# Fitting a nanobody to a DUF2442 domain-containing protein

The target, a DUF2442 domain-containing protein from Pseudomonadota: MEGTEFMKTPQFTLTSVTPTLRASLLLAFADCEKFEVNLVDVITKLRSLKPLKEQALFMKARMGEFNDTVVWDDEGALELAADNLRAMGIEQAGGISHEFIIRWMYENELNLETAAIALGMSRRMVAYYRSGAKAVPRTVALACLGWRAVKLGRIDDQFALAA

The starting nanobody: QVQLQESGGGLVQAGGSLRLSCAASGSISNIYSMGWYRQAPGKQRELVAAIRRDGYAVYANSVKGRFTISRDNAANTVYLQMNSLKPEDTAVYYCNVILREEGGLILAYWGQGTQVTVSS

In silico complex, binder last:
């Protein structure tokens, strides 16, 4: 049983949610960052979100009970997590999100320790990128991709960095 | 594909206590939060308390200080300890479980409800 004390994640805590007539959300987070997230593709692809094609319903967007989701209904059928919404906003703006780090670690069976070794950085810095607490630099994303390419034998590992 | 087993409701005199339980089973590999809602006749369903996997809990103002939510993550079970019950707490109490699916989709599952009746 976990206690009532928990980690605070301002980067995934919403302070406001404003829907637009273009099926997008204007999101503000407790770390003072703001994003616009277009949801047209997600609504089209996910069958359970199909009701959000109705503009009147989409415009009912609000924050969930823990300020870490956006919700459109009272029954919990239309709700999206703020951390994924933030990742979508980052990626739609051309950036690299925490979801890239999460996926890279999962697909390569890496934990914080082995990912830190793979990238030549501290375990703490990998944790910051994976948690969304710090923006993922282009150099880190390239390191993840380069490590994978070496691991798969697509390029020569001149310095034995993927060993 | 989620099954919720509620128990613990009933009739109690004002000032008394009840403890509600709700056990989740089935396709429940990633429960995000668990909670209790209530609905009195002619009223909208309202949040009573909810608790995340990390233990962070929220309460309706009307029950704060009297009700305590807790969860056993290993058993996928949520509890609501209701103390100092008042007639206005009379309602059907619904357990809900919030699952997080891939891509950030949040799905809610609801129990059938258990009647709590507080006599004056």
């Amino acid at each position: 049983m976990e206690g009532t004390e928990f980690m605070k994640t301002p980067q995934f805590t919403l302070t406001s949610v404003t829907p637009t007539l273009r099926a997008s959300l204007l999101l503000a987070f407790a770390d003072c960052e703001k994003f616009e997230v277009n949801l047209v593709d997600v609504i089209t692809k996910l069958r359970s979100l199909k009701p959000l094609k109705e503009q009147a319903l989409f415009m009912k967007a609000r924050m969930g009970e823990f300020n870490d989701t956006v919700v459109w209904d009272d029954e919990g059928a239309l709700e999206l997590a703020a951390d994924n919404l933030r990742a979508m906003g980052i990626e739609q703006a051309g950036g690299i999100s925490h979801e890239f780090i999460i996926r890279w670690m999962y697909e390569n069976e890496l934990n914080l320790e082995t990912a830190a070794i793979a990238l030549g950085m501290s375990r703490r810095m990998v944790a910051y990128y994976r948690s969304g607490a710090k923006a993922v630099p282009r150099t880190v994303a390239l390191a993840c991709l380069g490590w994978r390419a070496v691991k798969l034998g697509r390029i020569d590992d001149q310095f034995a960095l993927a060993a | 594909q989620v099954q919720l087993q509620e128990s613990g409701g009933g009739l109690v005199q004002a000032g008394g206590s009840l403890r509600l339980s709700c056990a989740a089973s089935g396709s429940i590999s990633n429960i995000y939060s668990m909670g209790w809602y209530r609905q009195a006749p002619g009223k909208q369903r309202e949040l009573v308390a909810a608790i995340r996997r990390d233990g962070y809990a929220v309460y309706a103002n009307s029950v704060k200080g009297r009700f305590t939510i807790s969860r056993d993550n290993a058993a996928n079970t949520v509890y609501l300890q209701m103390n100092s019950l008042k007639p206005e707490d009379t309602a059907v109490y619904y357990c809900n479980v919030i699952l997080r699916e891939e891509g950030g989709l949040i799905l809610a599952y609801w129990g059938q409800g258990t009647q709590v009746t507080v006599s004056s």

Every structure and binding outcome here comes from computation, and none has been measured. Residues are numbered sequentially along each chain, without an antibody numbering scheme.

The site has two main parts. The nanobody's CDR1 and CDR2 loops gather around a target loop that presents the aromatic F66 and the acidic D68. CDR3 runs alongside the target strand from E79 to A81, pairing with it backbone to backbone and reaching helical residues nearby. Each variant is made from the working design, the best one so far, which is initially the starting nanobody.

## CDR1 and CDR2 near the target's D68

Is D54K an upgrade? No, it is predicted to be a major downgrade. The binder's D54, in CDR2, has no consistent contact with the target, yet with lysine there the nanobody cannot be placed reliably. Reversing the charge may disturb the loop itself, but the contacts offer no explanation.

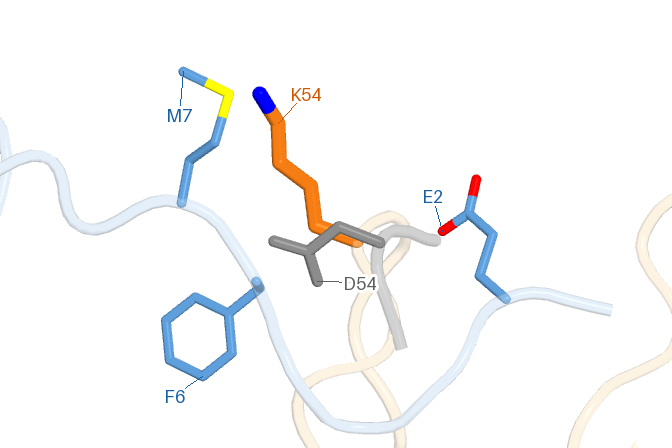
D54K is overlaid on the earlier design's pose, with the old side chain gray, the new one orange, and target residues E2, F6 and M7 blue. These views use one predicted model apiece and draw its polar contacts as dashes; only those that persist from model to model count as bonds in the text.

Does Y32H enhance affinity, reduce it or leave it alone? It greatly enhances predicted affinity, and this variant becomes the working design. In CDR1, the original tyrosine rests against the target's D68 and hydrogen-bonds to it. Histidine keeps that bond and lies against the target's F66, so the smaller ring may be better placed to serve both the acid and its aromatic neighbor.

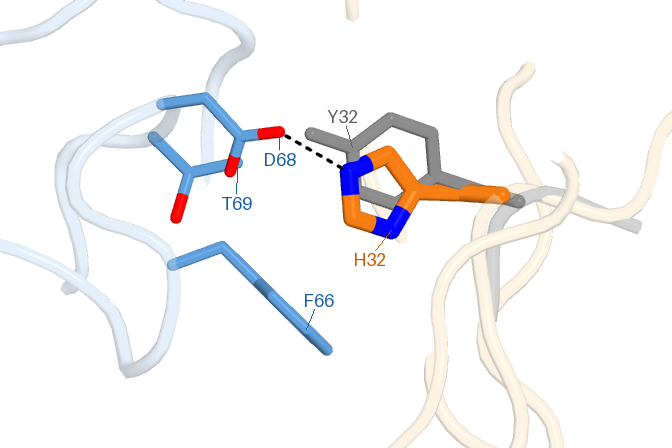
Y32H is shown with target residues F66, D68 and T69.

## CDR3 along the target strand

If R100V/L107R were built, would it beat the working design at binding? Probably not; it is expected to fall far short. The binder's R100 forms a salt bridge with the target's D83 and a hydrogen bond with its N84, whereas valine only grazes target A81. At binder position 107, arginine trades leucine's faint contact with target G76 and A77 for a hydrogen bond to target S48.

The nanobody also shifts, separating its A108 from target G76 and breaking a salt bridge between its R45 and target E75. Losing R100 is a plausible cause, though neither substitution is tested alone.

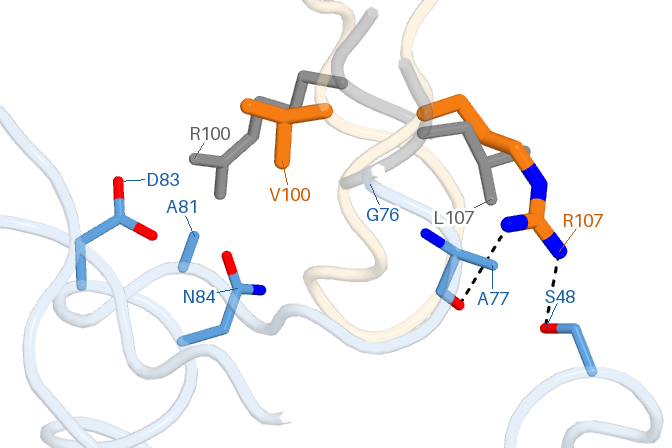
R100V/L107R is shown with target residues S48, G76, A77, A81, D83 and N84.

Would R100Y/L105N/I106K/A108L help or hurt the interaction? It is predicted to hurt badly, leaving no dependable binding arrangement. The salt-bridging R100 goes, and polar side chains replace the binder's L105, which meets target L49, and its I106, which nestles among target T69, E79, L80 and A81. Leucine also adds bulk beside target G76. Stripping hydrophobic contact from this stretch probably matters, but the blame cannot be divided.

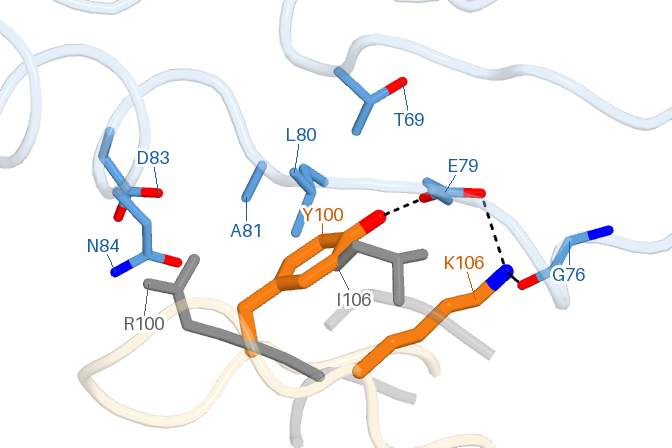
The I106K and R100Y substitutions appear with target residues including T69, E79, L80, A81, D83 and N84.

Is L105M/A108H a step up? No, the prediction is a steep step down. Methionine keeps leucine's contact with the target's L49. Histidine stays against target G76 and gains a hydrogen bond to target E79, but alanine's backbone bond to G76 is gone. Elsewhere, the binder's R100 settles against target A81 while its H32 leaves target F66. The new contacts apparently fail to repay the lost ones.

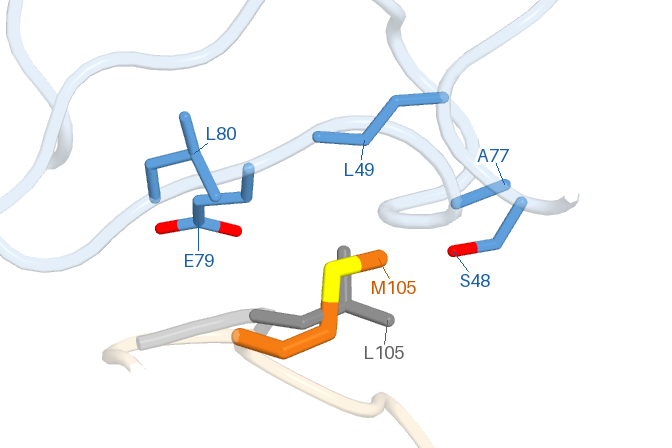
The L105M substitution appears with target residues S48, L49, A77, E79 and L80.

How should H32R/R52L/L105Q/I106V be classified for affinity? As strongly affinity-reducing in the prediction, with no trustworthy placement on the target. In the working design, H32 and R52 both touch the target's F66 and make polar contacts with its D68. Leucine cannot reproduce R52's salt bridge, while glutamine and valine offer less hydrophobic surface in CDR3. Any of these changes could contribute.

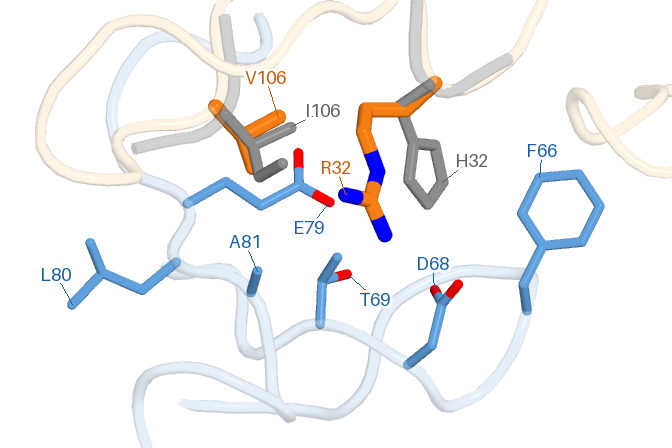
I106V and H32R are overlaid on the earlier design's pose, beside target residues F66, D68, T69, E79, L80 and A81.

Assuming A108P were made, would it outbind the working design? Probably not; it is predicted to fall short. Proline touches the target's G76 and A77, but it has no backbone NH to donate, and alanine's backbone hydrogen bond with G76 disappears. The binder's W110 also loses its bond to the backbone of target E75, and its Y56 leaves target M1. In this setting, the extra packing seems too little compensation.

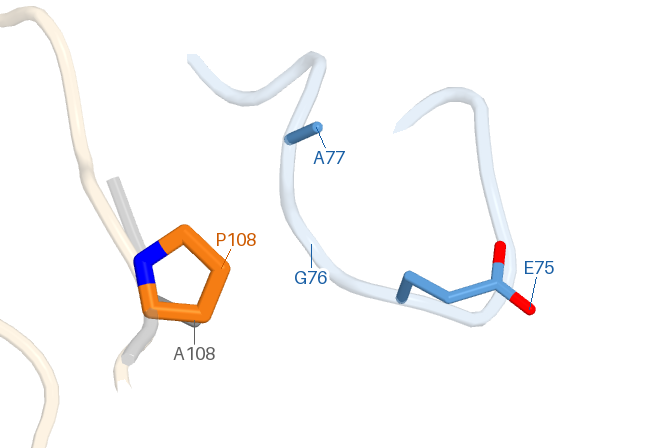
A108P is shown with target residues E75, G76 and A77.

Would G104K/A108L help or hurt? It is expected to hurt a great deal, and no convincing complex emerges. The binder's G104 and A108 make backbone hydrogen bonds with the target's A81 and G76, respectively. Backbones that approach so closely may leave little room for long side chains, although this pair does not separate the two effects.

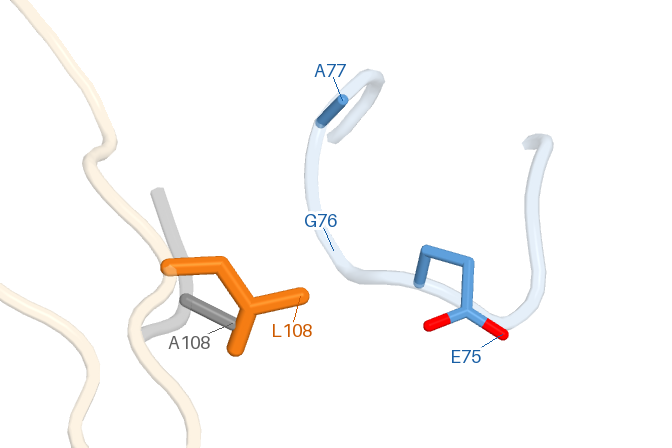
A108L is overlaid on the earlier design's pose, beside target residues E75, G76 and A77.

## Around the target's F66 and A81

Does Y56R count as an upgrade? No, it is a large predicted downgrade. The CDR2 tyrosine lies against the target's M1 and F66. Arginine keeps the F66 contact and adds a salt bridge to target D68, but the binder's H32 loses both F66 and D68, and its S33 also leaves F66. One reading is that arginine competes with histidine for the same acid.

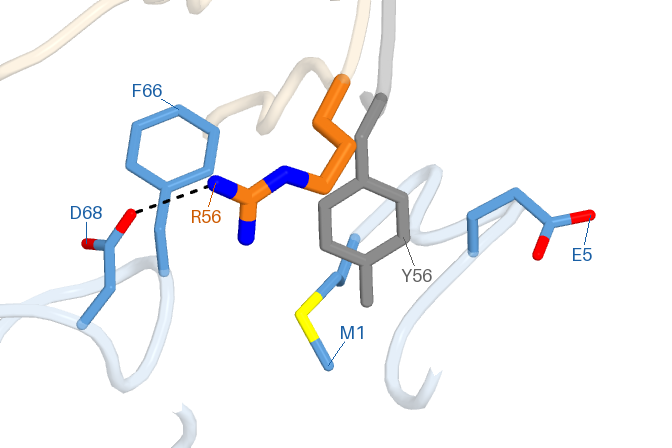
Y56R is shown with target residues M1, E5, F66 and D68.

Is Y56R/L107I affinity-enhancing, affinity-reducing or neutral? It sharply reduces computed affinity, and the nanobody's position becomes uncertain. The binder's L107 only brushes the target's G76 and A77. Swapping it for its isomer evidently does not offset the trouble that arginine brings near target D68.

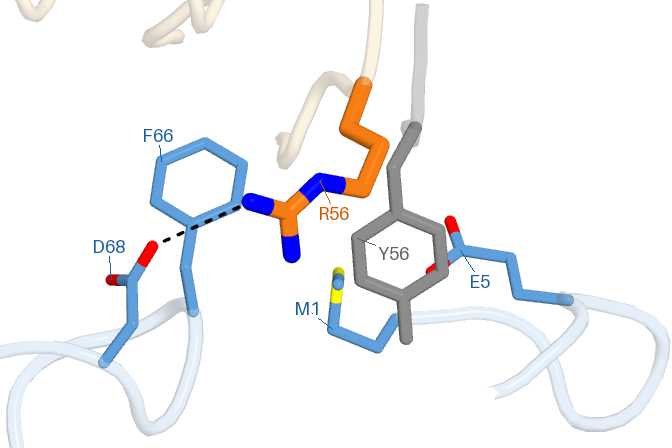
The Y56R substitution of this pair appears with target residues M1, E5, F66 and D68.

Would a nanobody carrying G104E bind better than the working design? Probably not; it is predicted to trail far behind, with no reliable fit. The binder's G104 hydrogen-bonds to the backbone of the target's A81. Glycine fits tight spaces and adopts backbone angles that other residues resist, so glutamate may crowd the strand or distort CDR3.

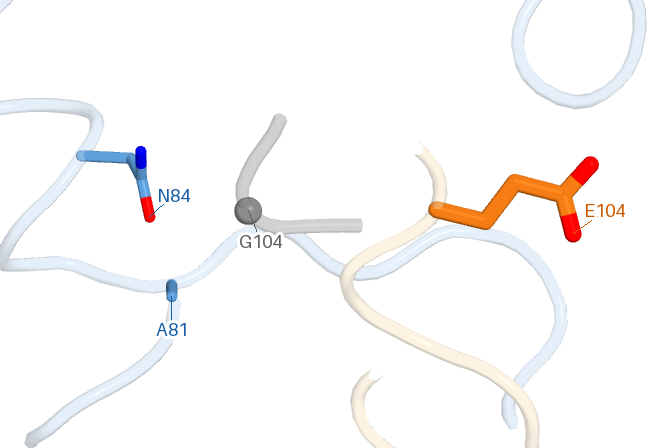
G104E is overlaid on the earlier design's pose, beside target residues A81 and N84.

Does V58F help or hurt the interaction? As modelled, it hurts severely. The CDR2 valine sits against the target's M1 and F66, and with phenylalanine there, no well-defined complex is found. The position is already in close contact, so a rigid ring is probably more than it can hold.

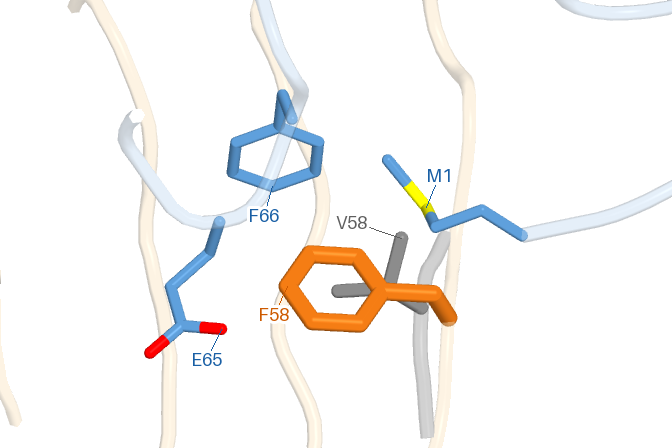
V58F is overlaid on the earlier design's pose, beside target residues M1, E65 and F66.

Is A50Y an upgrade? No, it is a heavy downgrade in predicted binding, and the nanobody again lacks a credible placement. The binder's A50, in CDR2, meets the target's F66 with just a methyl group. Its smallness probably makes room for that ring, and tyrosine would claim the same space.

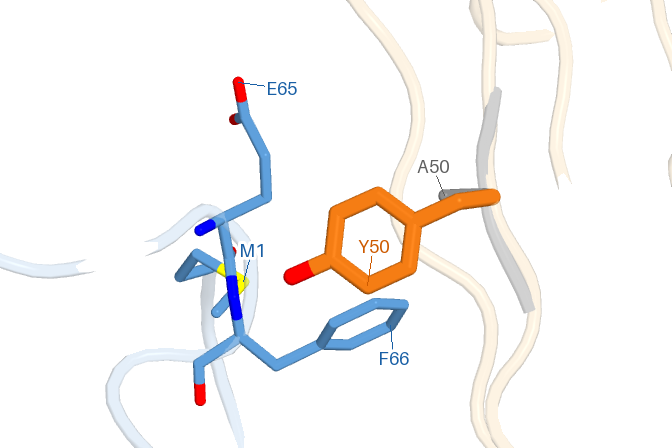
A50Y is overlaid on the earlier design's pose, beside target residues M1, E65 and F66.

Does A57T/V58I raise affinity, lower it or make no difference? It raises predicted affinity, and both substitutions join H32 in the working design. The binder's A57 has no regular partner, while threonine lightly touches the target's G3. At binder position 58, isoleucine meets target E65 and F66 where valine meets M1 and F66, and the binder's Y56 also leaves M1. A small increase in bulk may fill space that phenylalanine overfills, but the threonine could share the credit.

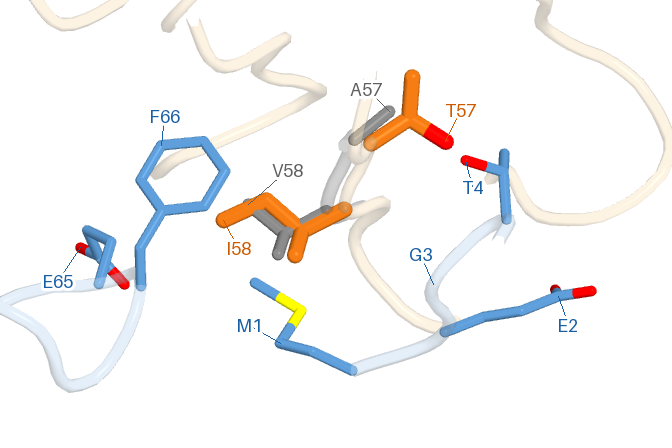
A57T/V58I is shown with target residues M1, E2, G3, T4, E65 and F66.

If Y56R were built into this updated design, would it come out ahead? Probably not; its predicted binding falls far short. Tyrosine here touches the target's G3 and F66. Arginine again keeps F66 and bridges to target D68, and the binder's H32 again loses its hold on both. The repetition supports the idea that these two binder side chains compete.

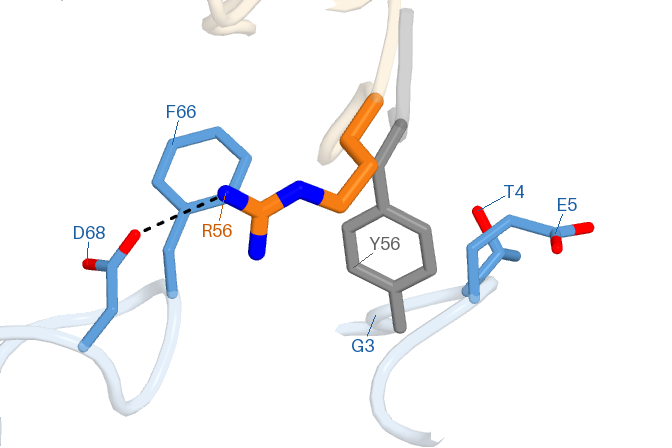
Y56R is shown with target residues G3, T4, E5, F66 and D68.

## Across the CDR loops and toward the target helices

Would H32F/Y56R/I106L/A108P help or hurt? It is predicted to help, and the whole set is carried into the working design. The binder's R56 once more contacts the target's F66 and bridges to its D68. Phenylalanine at binder position 32 gives up histidine's contacts with those residues and rests on target T69. In CDR3, L106 keeps all of isoleucine's contacts, including the backbone bond to target E79. The binder's P108 touches target G76 and A77 but forfeits the backbone bond to G76.

Elsewhere, the binder's L105 gains target S48 and L80, while its S33, R45 and L47 lose target F66, E75 and E65, respectively. Y56R and A108P are each unfavorable alone, so context matters. F32 may free D68 for the arginine, though no variant isolates that effect.

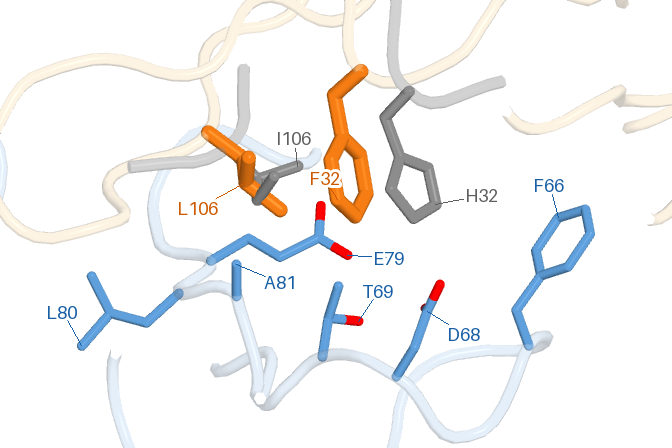
The I106L and H32F substitutions appear with target residues F66, D68, T69, E79, L80 and A81.

Is L99Q/G103L an upgrade? No, it is predicted to be more of a sidegrade, so the working design stays as it is. Neither residue at CDR3 position 99 keeps a contact with the target. The binder's G103 skims target L80 and N84, whereas leucine reaches target L46 and M88. Meanwhile the binder's L105 loses target S48, so gains and losses may cancel.

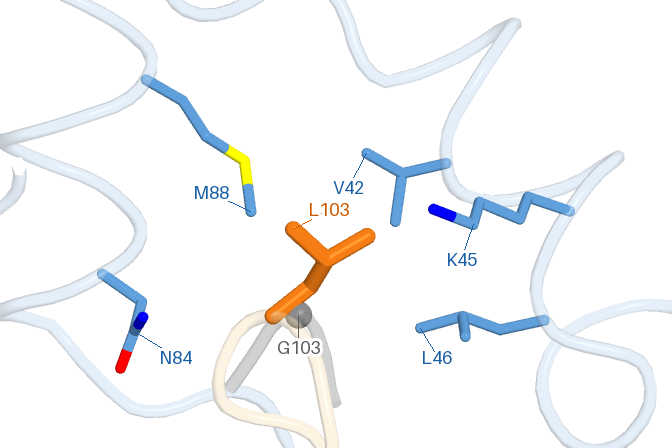
The G103L substitution appears with target residues V42, K45, L46, N84 and M88.

## The whole interface

The best design carries Y32F/Y56R/A57T/V58I/I106L/A108P relative to the start. It is predicted to bind far better than the starting nanobody, and its interface is modelled with confidence.

Its sequence: QVQLQESGGGLVQAGGSLRLSCAASGSISNIFSMGWYRQAPGKQRELVAAIRRDGRTIYANSVKGRFTISRDNAANTVYLQMNSLKPEDTAVYYCNVILREEGGLLLPYWGQGTQVTVSS

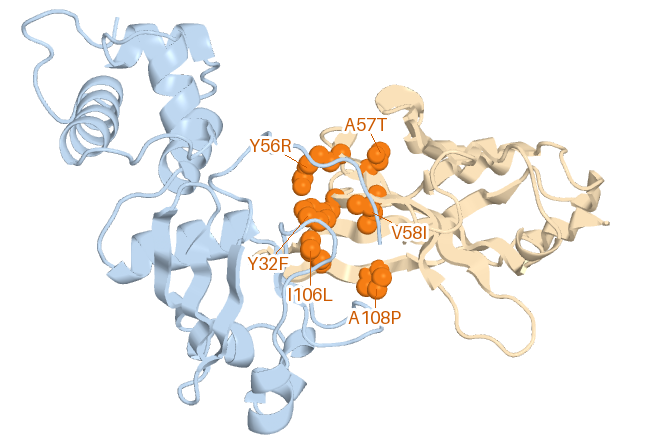
The whole final complex is shown with the target pale blue, the binder pale orange, and side chains that differ from the start as orange spheres.

Around the target's F66, the predictions favor a snug enclosure, with a small alanine at binder position 50, a medium branched side chain at 58, and R52 and R56 lying against the ring. Those arginines also pair with target D68, but R56 is favored only in the combination that includes F32, and fares badly whenever H32 is present. Aromatic rings at binder positions 50 and 58 are best avoided.

Along the target strand, the predictions favor keeping CDR3's backbone pairing, with glycine at 104, hydrophobic side chains at 105 and 106, and arginine at 100 facing target D83 and N84. Binder position 108 suits alanine, or proline in the right company, and every variant with leucine or histidine there fares badly, though always alongside other substitutions. At the edges, the final model has salt bridges from the binder's K64 and E102 to the target's E2 and K45, respectively, which no variant tests. Above all, the predictions favor judging each new contact together with the contacts it displaces.